Side-chain recognition between an antibody Fv and a PTS EIIB domain

Target, a PTS EIIB type-2 domain-containing protein from Chloroflexota: MAKQIAGADVKKIVIACEAGMGSSLMVTNKLKKKVKAANLDVEVSHTSARAIPEDAQVVVVHKGLAKMALEKAPWAVIIPFDNFMNIPVFDKIIAAIQKNGIIKGIG

Starting antibody Fv: VH: QVQLQQWGAGLLKPSETLSLTCAVYGGSVSDNPWSWIRQPPGKGLEWIGEIVDEDNIKYNPSLKSRVTMSVDTSKNQFSLKVSSVTAADTAVYFCARVNLNMEGFDVWGKGTTVTVSS VL: QSVLTQPPSASGTPGQRVSISCSGSSSNIGEYKVWWYQQLPGTAPKLLIFYNSYRPSGVPDRFSGSKSGTSASLAISGLRSEDEADYYCAAHDSSLNARVFGTGTKVTVL

A model of the two together, with the target as the first chain:
Amino acid sequence: MAKQIAGADVKKIVIACEAGMGSSLMVTNKLKKKVKAANLDVEVSHTSARAIPEDAQVVVVHKGLAKMALEKAPWAVIIPFDNFMNIPVFDKIIAAIQKNGIIKGIG
Amino acid sequence: QVQLQQWGAGLLKPSETLSLTCAVYGGSVSDNPWSWIRQPPGKGLEWIGEIVDEDNIKYNPSLKSRVTMSVDTSKNQFSLKVSSVTAADTAVYFCARVNLNMEGFDVWGKGTTVTVSS
Amino acid sequence: QSVLTQPPSASGTPGQRVSISCSGSSSNIGEYKVWWYQQLPGTAPKLLIFYNSYRPSGVPDRFSGSKSGTSASLAISGLRSEDEADYYCAAHDSSLNARVFGTGTKVTVL
Repeated sequence: MAKQIAGADVKKIVIACEAGMGSSLMVTNKLKKKVKAANLDVEVSHTSARAIPEDAQVVVVHKGLAKMALEKAPWAVIIPFDNFMNIPVFDKIIAAIQKNGIIKGIG
Repeated sequence: QVQLQQWGAGLLKPSETLSLTCAVYGGSVSDNPWSWIRQPPGKGLEWIGEIVDEDNIKYNPSLKSRVTMSVDTSKNQFSLKVSSVTAADTAVYFCARVNLNMEGFDVWGKGTTVTVSS
Repeated sequence: QSVLTQPPSASGTPGQRVSISCSGSSSNIGEYKVWWYQQLPGTAPKLLIFYNSYRPSGVPDRFSGSKSGTSASLAISGLRSEDEADYYCAAHDSSLNARVFGTGTKVTVL
């Protein structure tokens, strides 16, 4: 069953990777810049997919880690992607927050 | 396309410090994590560590006391030092980029052969 | 660190399927995803498979990966002479707090 959240309710986005270092830190910094440029009050952090914090609302994760993210963070809206470098995922998330659109995860 | 060029001294005596440098072309050293991997003659690969910046470095614990990695953003380079070398440190040393999507080493230097005399 | 064990060699004739096993433990393959690297003679390794079974752009679909329990496998279908290389699995290991590589497999095309 897919989770969803209204854009106005989003306060915390978590970027999850395999080991919680390197790549997720870099990707987190890219999203932080977009959040700041859009003047949004949203916390962005990174972690290992094995340690997603319980206050994470939206979890952005590579599709190869999506099953683990669903298991570890069943309360969160899980957004898979296949290429962080092609940033439509981030732009879609930002737009939904700005316009109070619905952000739907996978199920 | 990102390319890596690496260099450093190839012949060392026991107890000396190995020093290798890797230059990043076609991209910025600030855009990715970077890694060093070594390969002793006729043997497999050993991960040495991964660096994002001066505050975010992870070393292979088997080497941690002897290894230092650094990044120089003004020169677009990253570096490896291994202190107190012995013959066991003889290897080809590779620098590599950690890809943000794949979390694997998708761009590699050509390798630097380091020989520690006996 | 040789906590990931591979057969030292494998061989086949052109067109055959060759499989390479990678045996680990609960602290590495049992817990983490698997990467595979190809190393042609005299060259640096090349990323072949990530997250168990995904191929980077440019890697032919005759290379496939899978994982079950604490073991992983790389399969090369339609073997070609250019596939003659050393192949390494890799994973994170929570006990060693490090990335670890397998012992390596030399594939020979007969």

The site combines a largely nonpolar stretch (M21, G22, S23, L25, M26, V27), the adjoining C17 to A19, a patch from H62 to M68, and a loop bearing N83 and F84. Its charged residues include E18, R50, K63 and K72. Antibody residues are marked HC (heavy chain) or LC (light chain) and numbered sequentially along each chain; unmarked residues belong to the target.

All structures and binding outcomes here are computed predictions, not assay results. Each trial alters the parent sequence, meaning the best design up to that point.

Trial 1. The variant with HC D31L, HC N32I, LC E31Y and LC Y32Q is predicted to bind far worse. In the parent sequence, both HC residues graze M26, LC E31 makes a backbone hydrogen bond to R50, and LC Y32 lies against E18 and R50. The variant cannot be placed reliably on the target, so its contacts offer no explanation.

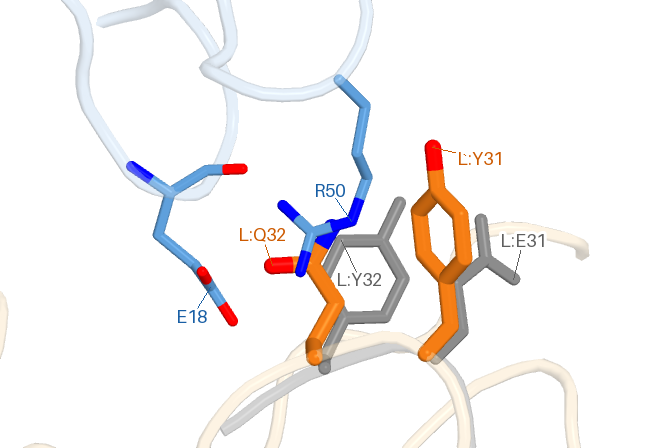
LC Y32Q and LC E31Y overlaid on the parent pose near E18 and R50, with old side chains gray, new ones orange and target residues blue. Dashes in these pictures mark polar contacts in a single prediction; some don't hold up in repeat predictions, and the text doesn't count them.

Trial 2. With LC E31D, LC Y32F, LC Y51L and LC Y54F, predicted affinity decreases. The first two replacements preserve their contacts. LC L51, however, keeps H62 while losing G64 and L65, and LC F54 keeps K63 while losing G64. Thinner coverage of this helix is the likely cost.

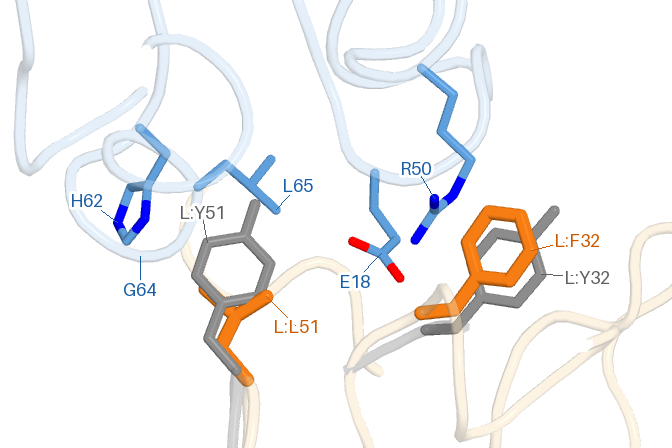
LC Y51L and LC Y32F with E18, R50, H62, G64 and L65.

Trial 3. Once HC V52W and LC Y32K are made, the modelled interaction is severely undermined, and no dependable pose emerges. HC V52 fits against G22, L25 and M26, where an indole may be too large. Lysine at LC 32 would also bring positive charge near R50. Either could be responsible.

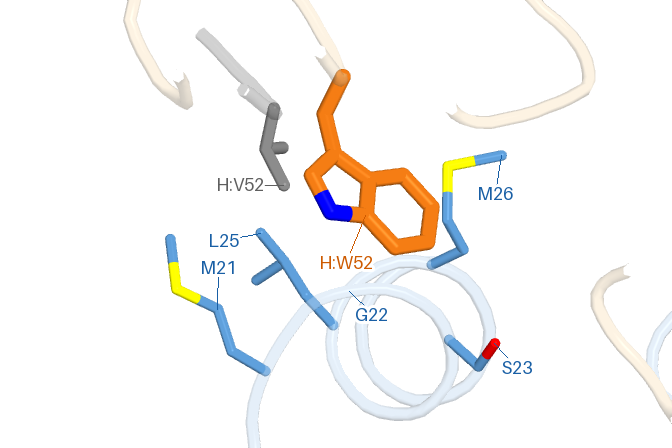
HC V52W with M21, G22, S23, L25 and M26.

Trial 4. Introducing HC L100V and HC N101D within CDR-H3 favors predicted binding. The shorter, branched valine retains S23 and M26 and exchanges V27 for F84. The aspartate, like the asparagine, rests against N83 and F84 and hydrogen-bonds to the F84 backbone. A closer fit around F84 may explain the gain, although neither replacement is tested alone. Both enter the parent sequence.

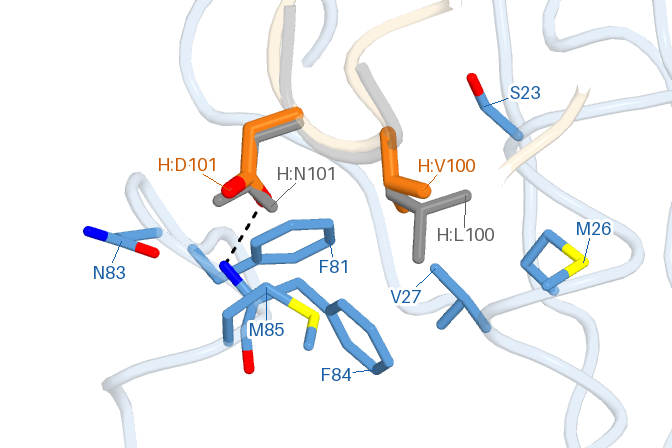
HC L100V and HC N101D with S23, M26, V27, N83 and F84.

Trial 5. If HC E50D and HC E103D go ahead, the parent sequence is expected to remain much the better binder. HC E50 hydrogen-bonds to the G22 backbone, and HC E103 to the E18 backbone while touching C17, E18 and S23. The variant has no trustworthy pose. Aspartate keeps the charge but is one methylene shorter, suggesting that reach matters at one or both positions.

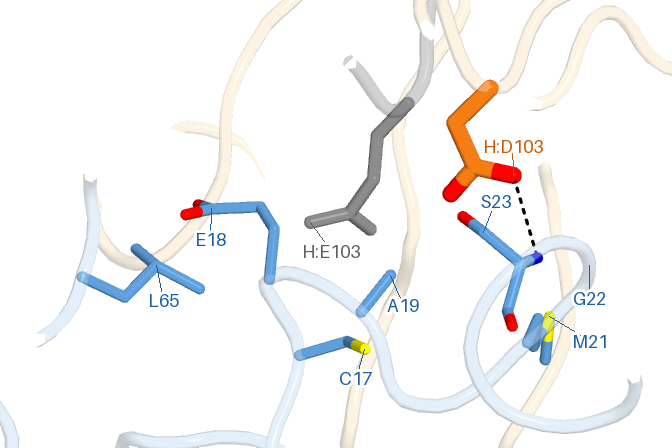
HC E103D with C17, E18, G22 and S23.

Trial 6. Against the parent sequence, HC N56H, LC Y32A and LC Y54W are predicted to yield a better binder. Histidine maintains the contact with L25, tryptophan maintains those with K63 and G64, and the unchanged LC K33 gains M68. Alanine nearly lets go of E18 and R50, so a ring at LC 32 appears dispensable. The broad indole may suit the surface that G64 leaves exposed, but its share is uncertain. All three are carried forward.

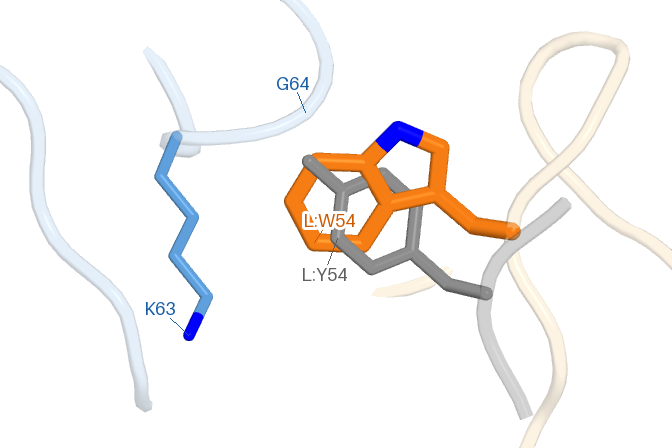
LC Y54W with K63 and G64.

Trial 7. The variant with HC S30K, HC D31E, HC D101E and LC Y51S is computed to bind much more weakly, with no reliable placement. HC S30 and HC D31 only skim the target, whereas HC D101 engages H62, N83 and F84, and LC Y51 covers H62, G64 and L65. Lengthening HC D101 or removing the ring therefore seems the likelier cause.

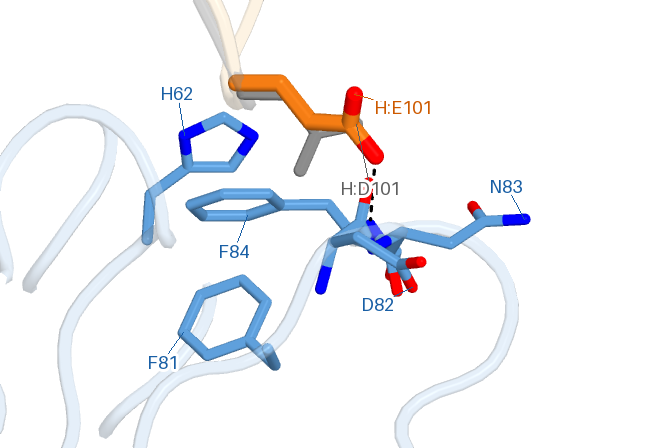
HC D101E with H62, N83 and F84.

Trial 8. With HC P33T, HC E50G and HC D101N, computed affinity falls. Threonine gives up the proline's close fit against G22 and M26, and glycine removes the hydrogen bond to G22. Elsewhere, HC V52 loses G22, HC V100 loses M26 and LC K33 loses M68. The asparagine adds a hydrogen bond to N83, apparently too little to offset this loosening.

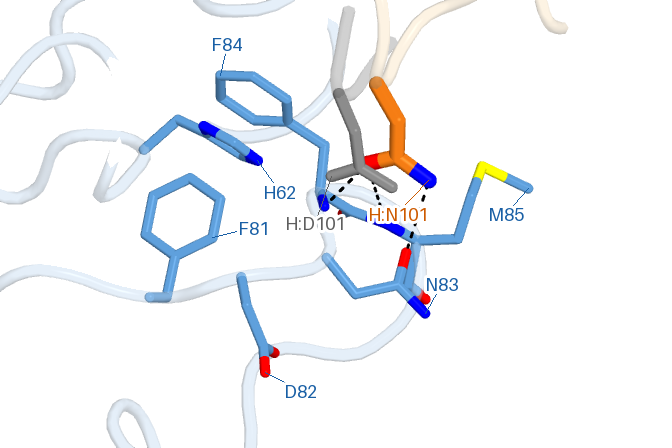
HC D101N with H62, N83 and F84.

Trial 9. Once HC I57D, HC V98I, HC E103Q and LC H92L are made, the predicted interaction is greatly weakened. The first two positions have only marginal contact in the parent sequence, while LC H92 meets A19 and HC E103 bonds to the E18 backbone. Glutamine keeps the length but lacks the charge, which could weaken that bond. Without a credible pose, the cause stays open.

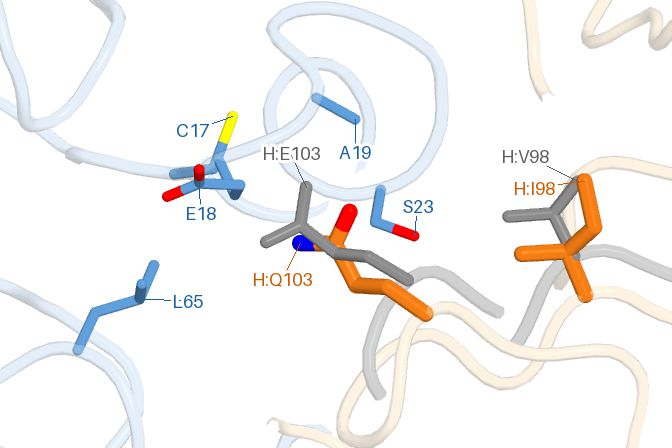
HC E103Q and HC V98I with C17, E18, A19 and S23.

Trial 10. Placing HC H56N, HC N99D, HC V100L and LC E31D within the binding loops disfavors modelled binding. New contacts do form: LC D31 makes a salt bridge with K72, HC L100 a backbone hydrogen bond to S23, and HC N56 reaches M21. However, HC D99 leaves S23, HC E50 loses its bond to G22, HC V52 also loses G22, and LC H92 loses A19. These losses appear to outweigh the additions.

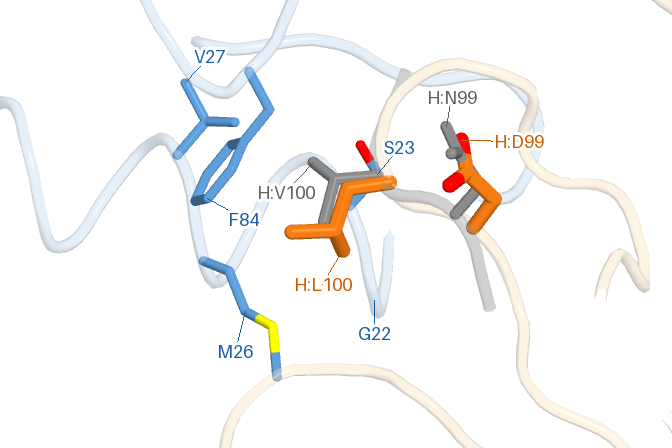
HC V100L and HC N99D with G22, S23, M26 and F84.

Trial 11. If HC H56Y, HC V100L, LC E31W and LC K33N are adopted, the parent sequence is predicted to be far superior. The tyrosine adds a hydrogen bond to the G22 backbone, the tryptophan a backbone bond to R50, and the leucine keeps the valine's partners. LC N33 gains a bond to E18 but loses L65 and M68, which lysine's long aliphatic stem probably serves better. HC V52 also slips from L25, and HC K58 from M21. Extra hydrogen bonds seem not to compensate for the altered packing.

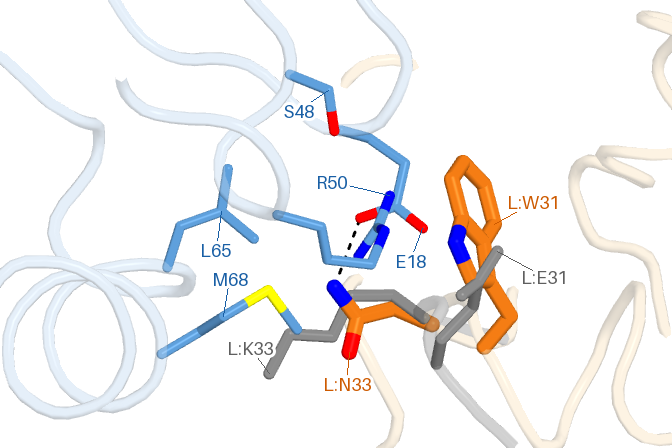
LC K33N and LC E31W with E18, R50, L65 and M68.

Trial 12. Against the parent sequence, HC S30T, LC E31D, LC S94T and LC N97D are predicted to give a stronger binder. Where LC E31 simply rests on R50, aspartate makes a backbone hydrogen bond to it and a salt bridge with K72. LC T94 newly touches R50, while HC T30 stays marginal and LC D97 makes no lasting contact. The R50 and K72 contacts plausibly supply the gain, though LC E31D does not rescue trials 2 and 10. All four replacements are kept.

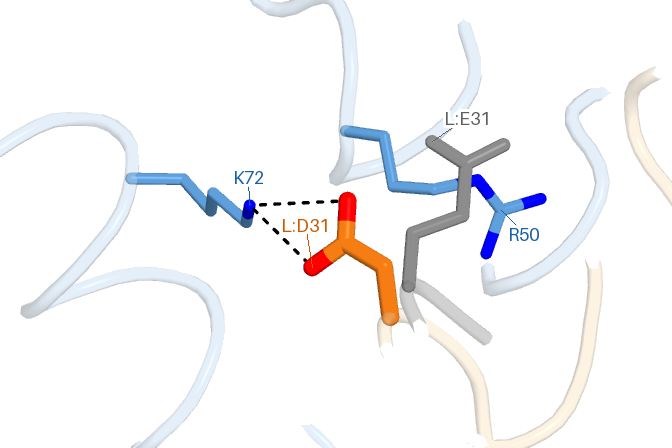
LC E31D with R50 and K72.

Trial 13. The variant with HC N32Y, HC H56N, HC N99D and LC A32Y is expected to bind worse. The HC contacts change little. The restored LC tyrosine lies against E18 and R50 again, but LC D31 loses its K72 salt bridge and LC T94 loses R50. The ring may compete with the arrangement those residues need.

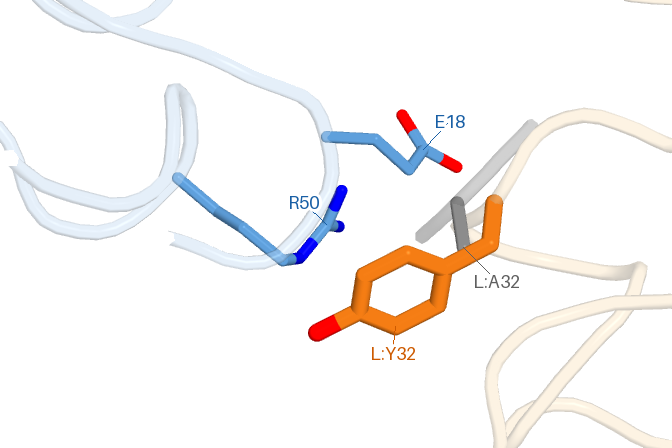
LC A32Y with E18 and R50.

Trial 14. With HC E103L and LC K33G, predicted affinity drops sharply, and no convincing complex is found. Both original residues hydrogen-bond to E18. Leucine's side chain cannot do so, and glycine, although it retains a backbone, has nothing to lay against L65 and M68. Recognition of E18 is probably disturbed from both chains at once.

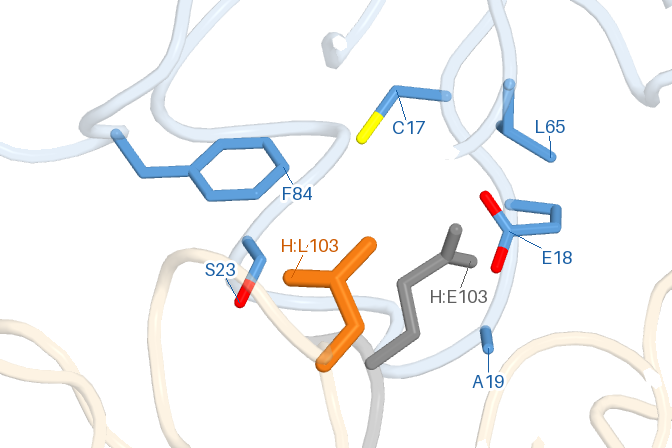
HC E103L with C17, E18, A19 and S23.

Trial 15. Once HC N32E and HC V100K are made, the computed interaction is strongly undermined. HC 32 grazes M26 before and after. Lysine keeps M26 and gains a backbone hydrogen bond to S23, but forfeits the valine's packing against S23 and F84. A long, charged side chain probably fits poorly in this largely nonpolar spot.

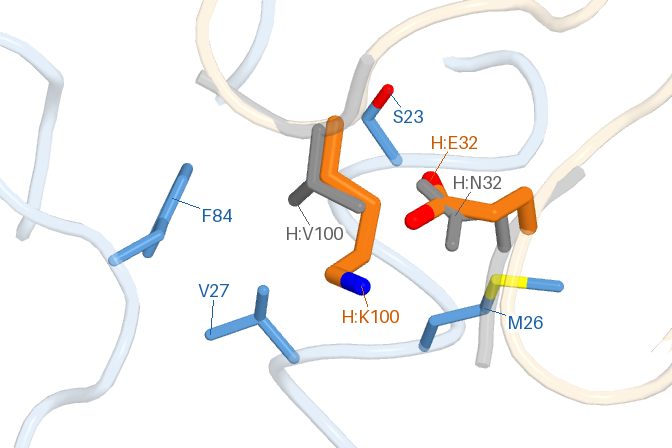
HC V100K and HC N32E with S23, M26, V27 and F84.

The best design is that of trial 12, with a confidently modelled interface and far better predicted binding than the start. It carries HC S30T, HC N56H, HC L100V, HC N101D, LC E31D, LC Y32A, LC Y54W, LC S94T and LC N97D.

Final sequence: VH: QVQLQQWGAGLLKPSETLSLTCAVYGGSVTDNPWSWIRQPPGKGLEWIGEIVDEDHIKYNPSLKSRVTMSVDTSKNQFSLKVSSVTAADTAVYFCARVNVDMEGFDVWGKGTTVTVSS VL: QSVLTQPPSASGTPGQRVSISCSGSSSNIGDAKVWWYQQLPGTAPKLLIFYNSWRPSGVPDRFSGSKSGTSASLAISGLRSEDEADYYCAAHDTSLDARVFGTGTKVTVL

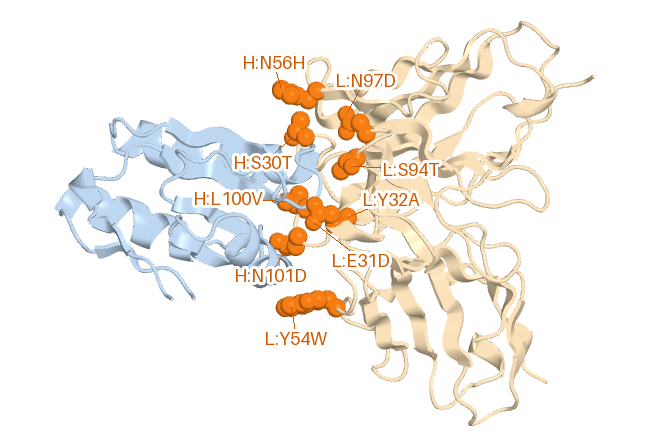
The final complex, with the target pale blue, the antibody pale orange and side chains that differ from the start as orange spheres.

Because replacements always come in groups, the preference at any one position is an inference. The predictions favor carboxylates that reach the target backbone: glutamate at HC 50 for G22, glutamate at HC 103 for E18, and aspartate at HC 101 for F84. Against the nonpolar helix they favor compact HC P33, HC V52 and HC V100, with HC H56 beside L25.

On the light chain, they favor aromatic LC Y51 and LC W54 over H62 to L65, and the long LC K33 across E18, L65 and M68. Near R50 and K72, they prefer acidic LC D31 together with small LC A32 and LC T94. They argue against shortening or neutralizing the two glutamates, adding bulk at HC 52 or charge at HC 100, trimming LC 33 or LC 51, and gaining hydrogen bonds at the expense of established packing.